# A nanobody against a GYD family protein

The target is a GYD family protein from Halodesulfurarchaeum.

Target sequence: MPTYIRLTNLTADGFAEIEQSASRTEQMKAMAEEMGGEIKDVFLTMGDFDFVTIAEFPNDQMYTQFALRFAEKGVADTETLKAIDEPEYLDLVQNL

Starting nanobody, numbered sequentially rather than by an antibody scheme: QVQLQESGGGLVQPGGSLRLSCAASGLTSDFYYMSWYRQAPGKERELVATTQFASGRTQYADSVKGRFTISRDNAKNTVSLQMNSLKPEDTAVYYCNLWYVRGGEIIFYWGQGTQVTVSS

Structure prediction before any mutation:
Amino acid sequence: MPTYIRLTNLTADGFAEIEQSASRTEQMKAMAEEMGGEIKDVFLTMGDFDFVTIAEFPNDQMYTQFALRFAEKGVADTETLKAIDEPEYLDLVQNL
Amino acid sequence: QVQLQESGGGLVQPGGSLRLSCAASGLTSDFYYMSWYRQAPGKERELVATTQFASGRTQYADSVKGRFTISRDNAKNTVSLQMNSLKPEDTAVYYCNLWYVRGGEIIFYWGQGTQVTVSS
């Protein structure tokens, strides 16, 4: 399944209810599973982003629906990187 | 374990300034957030400003952008809120908050609150 890296910063609304952050993470995992995807890892990060999330989804359309549905809450701003994992990357370069 | 010491509230006229301070003690991590929240009578608590102590990155509520500035002193684990151009609607109890993650759990600490009153 394609891998998506989510780079997330909480909004002021997200910080206003910071006690719900663990519950929001569990809801995100459940929603991903409902939509045929999986949240592989969640990191609280130092630097330009609050969280980094590693996700897998069957395709871009299903990932996009998930991302939009989660974004409607207004608690976080997310940037997405679609990722090629190392095994696939090495296969690509072998065919050059 | 973690204790928060707040100071700096008071009464001020509209257009005036105040500076709040909050010092954290008992921390064992350099990776945490310190924030100011406020709650006016009959209203829900809202974020005012937050900073990630490691990076210095900040976030502000829209209602205070350009008027309030959060700053940090990493050596003293202290956050300050400079409040300029104060308005009557800034009247509230202001709370210092600190949170961090340990063992996969989010740990929160709240100060006792300090009253800010903006009135003629």
């Amino acid at each position: 399944m394609p891998t998506y890296i989510r780079l997330t910063n909480l909004t002021a609304d997200g910080f206003a209810e910071i006690e719900q952050s663990a519950s929001r993470t569990e809801q995100m995992k459940a929603m991903a599973e409902e939509m045929g995807g999986e949240i592989k890892d969640v990191f609280l990060t130092m630097g330009d982003f609050d969280f980094v999330t590693i996700a897998e989804f069957p395709n871009d359309q299903m990932y996009t629906q998930f991302a939009l549905r989660f974004a409607e809450k207004g608690v976080a701003d997310t940037e997405t990187l679609k990722a090629i994992d190392e095994p696939e990357y090495l296969d690509l370069v072998q065919n050059l | 374990q973690v204790q928060l010491q707040e100071s700096g509230g008071g009464l001020v006229q509209p257009g005036g300034s105040l500076r709040l301070s909050c010092a954290a003690s008992g921390l064992t991590s350099d990776f945490y957030y310190m924030s100011w929240y406020r709650q006016a009578p009959g209203k829900e608590r809202e974020l005012v400003a937050t900073t990630q102590f490691a990076s210095g990155r900040t976030q502000y509520a829209d209602s205070v952008k350009g008027r309030f500035t959060i700053s940090r002193d990493n050596a003293k684990n202290t956050v300050s809120l400079q409040m300029n151009s104060l308005k009557p609607e800034d009247t509230a109890v202001y709370y210092c908050n600190l949170w961090y993650v340990r063992g996969g759990e989010i740990i929160f600490y709240w100060g006792q609150g300090t009253q800010v009153t903006v009135s003629s």

Every structure and binding effect described here is computed, not measured.

## CDR1 and its companion loops

Q: Binder Y33 touches target F15 and hydrogen-bonds to target D50, while binder S55 rests on target G47. Does Y33E with S55V qualify as an improvement?

A: It doesn't; predicted binding falls sharply, and no reliable pose emerges. Glutamate may be repelled by target D50, though either swap could be responsible.

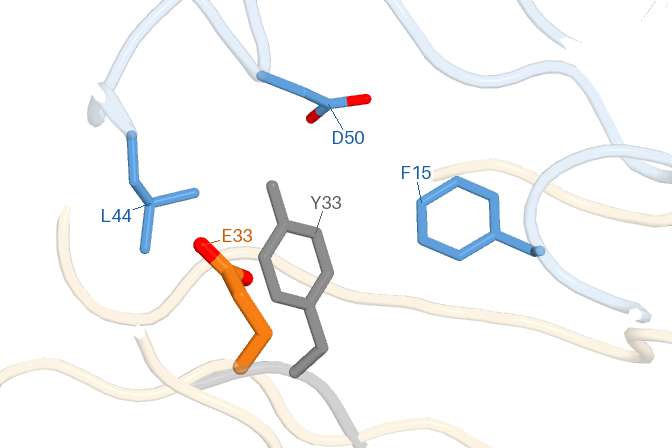
Y33E near target F15, L44 and D50, with the old side chain gray, the new one orange and target residues blue. Each close-up shows one of several predicted models, with close polar atoms joined by dashes; some don't hold up in repeat predictions, and the text doesn't count them.

Q: Binder F31 lies against target L44, T45 and M46, and binder S55 against target G47. Which way does F31L with S55D move binding?

A: Steeply downward in the prediction, leaving the pose uncertain. Leucine may cover less surface, or aspartate may sit badly near acidic target D48.

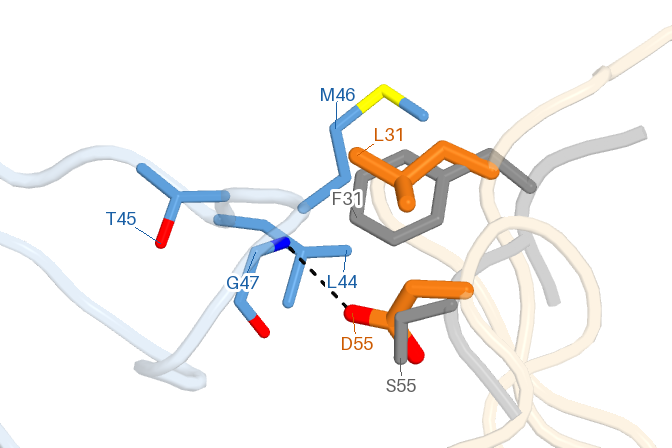
F31L and S55D beside target L44, T45, M46 and G47.

Q: Binder Y33 meets target F15 and D50, while binder I106 grazes target S21 and A22. Does Y33K with I106F bind more tightly or more loosely?

A: More loosely, as modelled. K33 forms a salt bridge to target D50, contacts L44 and M46 and hydrogen-bonds to the T45 backbone, but leaves F15. F106 rests on target S21, A22 and F51. Other binder contacts with target A12, A16 and T45 vanish, perhaps offsetting these gains.

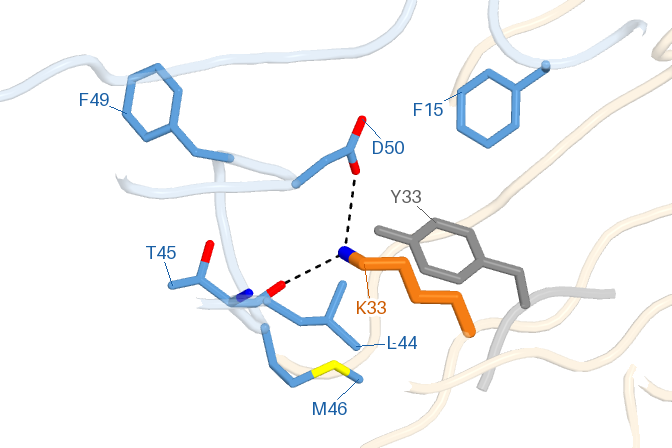
Y33K among target F15, L44, T45, M46, F49 and D50.

## CDR2 and the aromatic contacts

Q: Binder T50 touches target F15; binder Q52 contacts target M46 and hydrogen-bonds to the T45 and G47 backbone. Is T50Y with Q52R worth keeping?

A: No; expected binding drops greatly, with no dependable placement. Both replacements are larger and may crowd the interface.

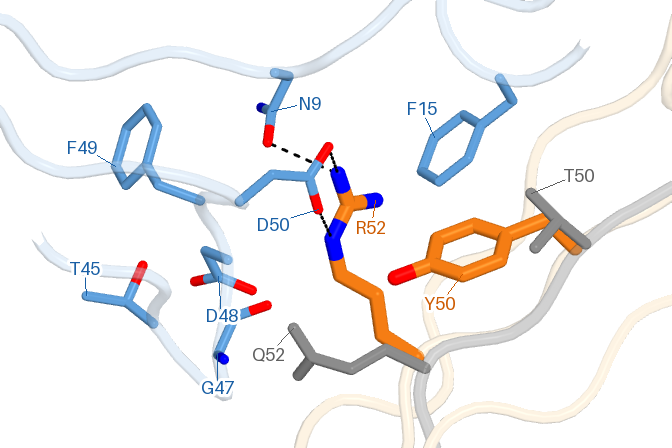
T50Y and Q52R near target F15, T45, G47 and D50.

Q: Binder Y33 contacts target F15 and D50, and binder F108 leans on target I18 and E19. What direction does binding take with Y33F and F108W?

A: Far downward by computation, and the pose is unresolved. One swap removes a hydrogen-bonding hydroxyl and the other adds bulk; their effects cannot be separated.

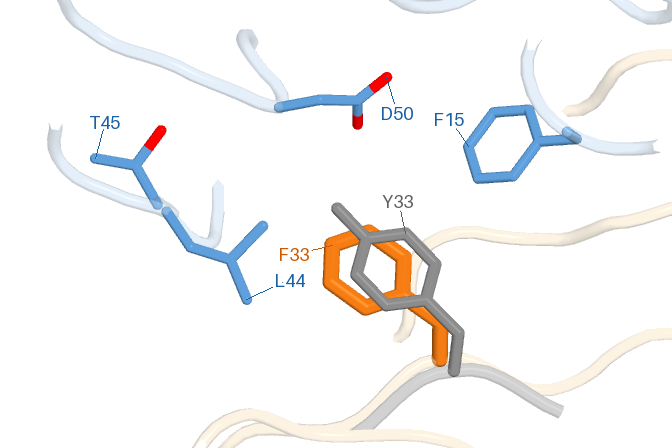
Y33F with target F15, L44, T45 and D50.

Q: Binder F31 covers target L44 through M46, and binder I106 brushes target S21 and A22. Is the hold tighter or looser with F31D and I106V?

A: Much looser, it is predicted, without a trustworthy pose. Placing a charge against greasy leucine and methionine is a plausible cost, though untested alone.

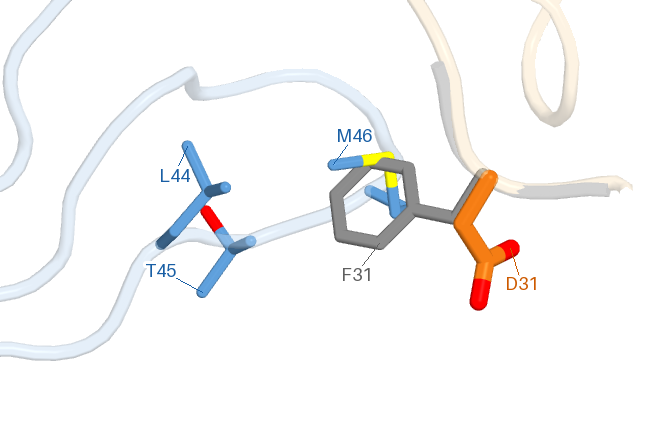
F31D facing target L44, T45 and M46.

Q: Binder S55 touches target G47. Binder R57 hydrogen-bonds to target N9 and the G47 backbone, lies along D48 and F49, and forms a salt bridge with D50. Does S55Q with R57Y make the cut?

A: It doesn't; modelled binding is far weaker and the placement uncertain. Tyrosine cannot supply the positive charge this acidic loop probably favors.

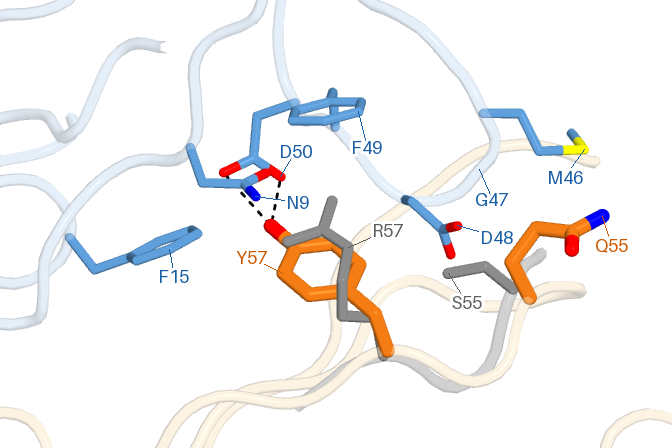
S55Q and R57Y near target N9, G47, D48, F49 and D50.

Q: Binder R57 spans target N9 and G47 through D50, while binder F108 meets target I18 and E19. Where does R57S with F108K send binding?

A: A long way down in the prediction, with no settled pose. Serine lacks arginine's reach and charge, though the lysine may also contribute.

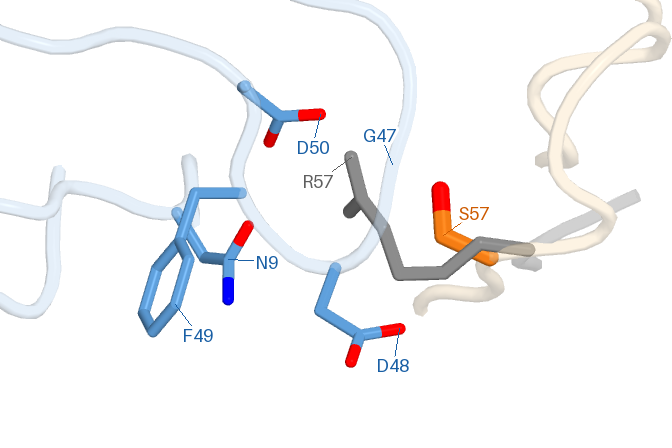
R57S with target N9, G47, D48, F49 and D50.

Q: Binder Y33 engages target F15 and D50, and binder A54 touches target M46. Does Y33F with A54Y tighten or loosen binding?

A: It loosens predicted binding greatly, and no credible pose appears. A tyrosine may not fit where alanine sat, but the lost hydroxyl at 33 could matter too.

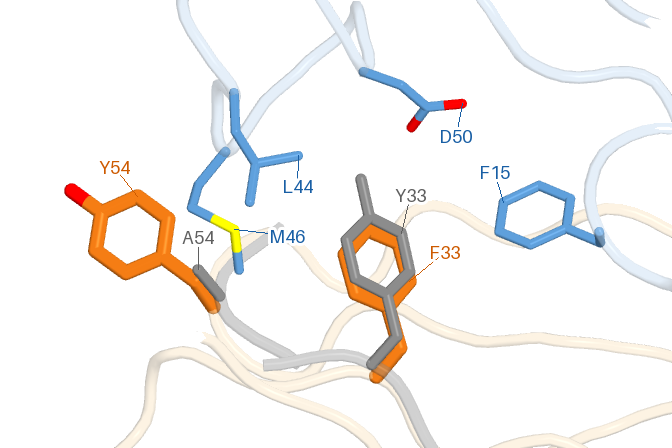
Y33F and A54Y around target F15, L44, M46 and D50.

Q: Binder Y33 and R57 both bond to target D50, with Y33 also touching F15. Does Y33R with R57Y earn a place?

A: No; computed binding is much poorer and the pose doubtful. Charge and ring apparently cannot simply trade places. The starting design remains the parent sequence.

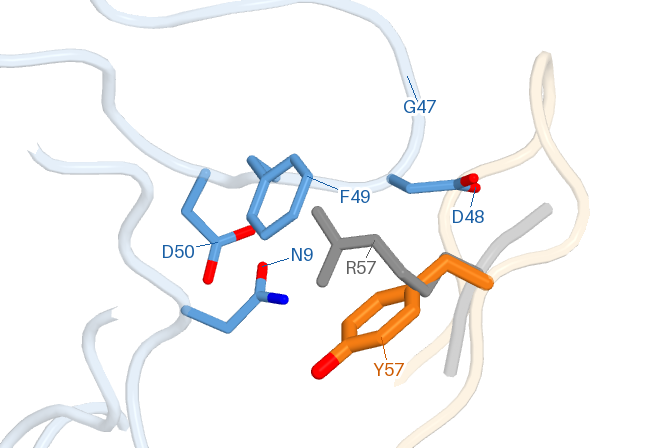
R57Y beside target N9, G47, D48, F49 and D50.

## The CDR3 edge and CDR1

Q: Binder S55 rests on target G47, and binder F108 on target I18 and E19. Which way does binding go with S55T and F108H?

A: Upward: predicted binding improves, and both swaps enter the parent sequence. T55 also reaches target M46, and H108 hydrogen-bonds to target E19, which loses its bonds to binder R45 and W110. Binder W99 gains target F15 as Y37 loses it, and binder I106 gains I18. A polar ring plausibly suits the glutamate, but neither swap is isolated.

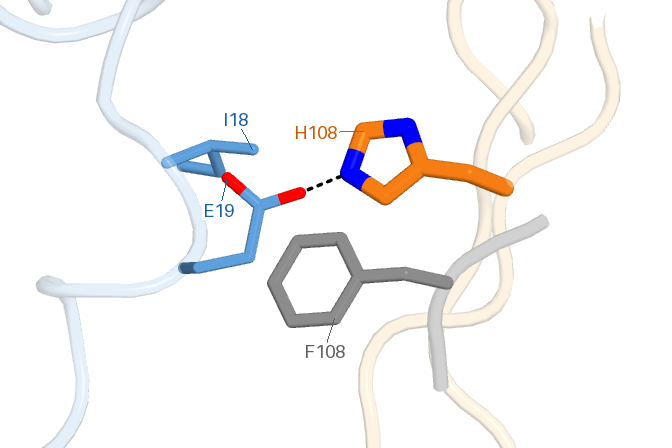
F108H next to target I18 and E19.

Q: Binder F31 contacts target L44 through M46, and binder Y33 contacts target F15 and D50. Does F31Y with Y33T bind more tightly or more loosely than the parent sequence?

A: Far more loosely in the model, with no reliable arrangement. Threonine may be too short to replace the tyrosine.

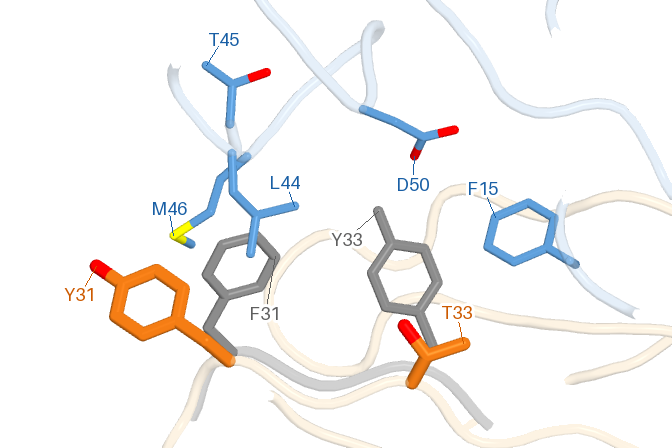
F31Y and Y33T near target F15, L44, T45, M46 and D50.

Q: Binder D30 has no lasting contact with the target. Does D30S qualify?

A: It doesn't; predicted binding goes down. S30 makes no steady contact either, so the contacts leave this unexplained.

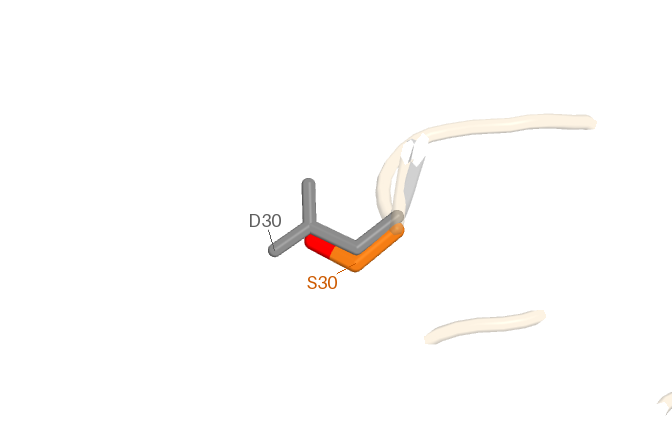
D30S, with no target residue close enough to draw.

Q: Binder Y33 touches target F15 and hydrogen-bonds to D50. In which direction does Y33T alone move binding?

A: Sharply downward, by prediction, and the pose becomes uncertain. This swap suffices for a large loss, probably because a short side chain cannot span that space.

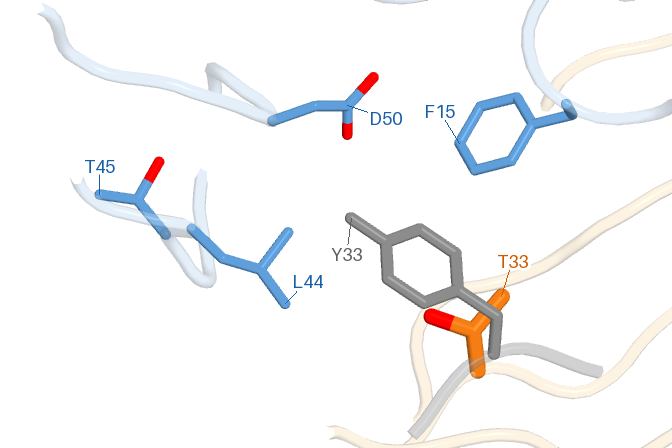
Y33T with target F15, L44, T45 and D50.

## Around target F15, M46 and D50

Q: Binder Y33 meets target F15 and D50; binder R57 bonds to target N9, D50 and the G47 through F49 backbone. Is Y33F with R57K tighter or looser?

A: Neither; it is expected to bind about as well, and the parent sequence stays. F33 keeps target F15, while K57 keeps N9, D48 and the D50 salt bridge but loses the backbone bonds. Ring and charge seem to matter most here, so earlier Y33F losses may reflect the accompanying swaps or the older parent sequence.

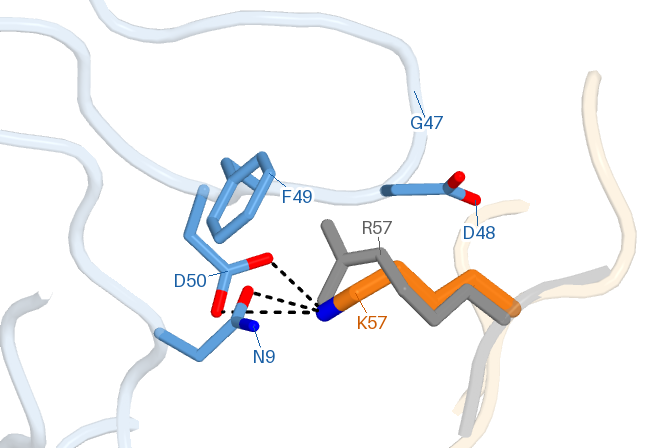
R57K among target N9, G47, D48, F49 and D50.

Q: Binder T50 sits against target F15. Is T50V worth keeping?

A: It is; computed binding goes up, and it joins the parent sequence. V50 keeps the same contact. Replacing a hydroxyl with a methyl likely suits the nonpolar ring without adding much bulk.

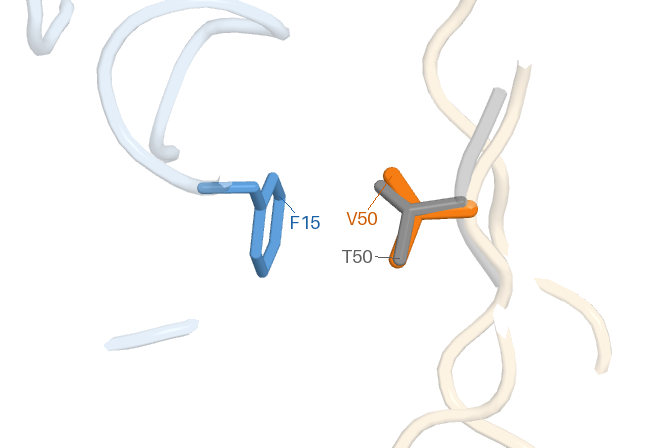
T50V against target F15.

Q: Binder D30 now grazes target M46, while binder T58 has no steady target contact. Which way does D30S with T58A shift binding?

A: Upward in the prediction, and both swaps are kept. Their contacts are unchanged, while binder H108 rests less on target E19, none of which explains the gain. D30S alone hurt an earlier parent sequence, so context may matter.

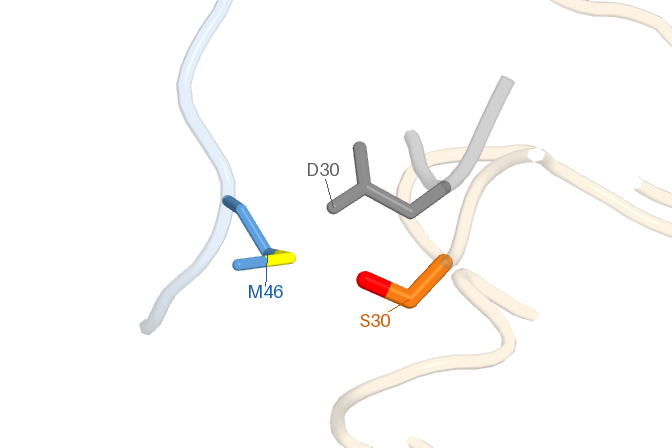
D30S near target M46.

Q: Binder F31 lies across target L44, T45 and M46. Does F31Y alone bind more tightly or more loosely?

A: More loosely, as predicted, so F31 stays. Y31 retains only target M46, which binder Y33 gains and A54 loses. The hydroxyl may push the ring off this largely nonpolar patch.

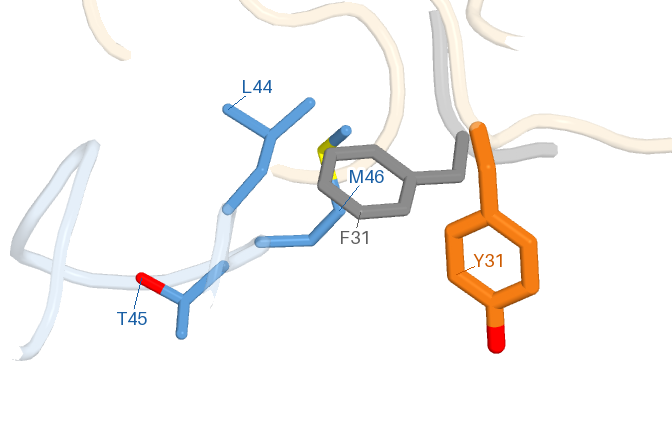
F31Y beside target L44, T45 and M46.

## What the predictions favor

The best design carries D30S, T50V, S55T, T58A and F108H. It is predicted to bind far better than the start, with a confidently modelled interface.

Final sequence: QVQLQESGGGLVQPGGSLRLSCAASGLTSSFYYMSWYRQAPGKERELVAVTQFATGRAQYADSVKGRFTISRDNAKNTVSLQMNSLKPEDTAVYYCNLWYVRGGEIIHYWGQGTQVTVSS

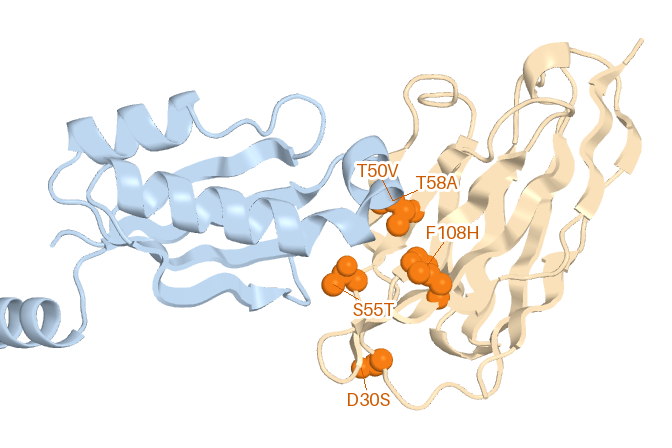
The final complex, target pale blue and binder pale orange, with side chains that differ from the start as orange spheres.

The predictions favor nonpolar cover for target F15, supplied by binder L47, V50, W99 and an aromatic ring at 33. Target L44 through M46 prefers phenylalanine at binder 31, with A54 and V101 alongside. The target loop through D50 suits a long, positive side chain at binder 57, while binder Q52 hydrogen-bonds to its backbone. Binder T55 beside target G47 and H108 beside target E19 are favored as a pair.

The predictions argue against threonine at binder 33 and tyrosine at 31. Less certainly, since these swaps came only in pairs, they disfavor acids at 31, 33 or 55, bulky residues at 50, 52 or 54, and losing the charge at 57.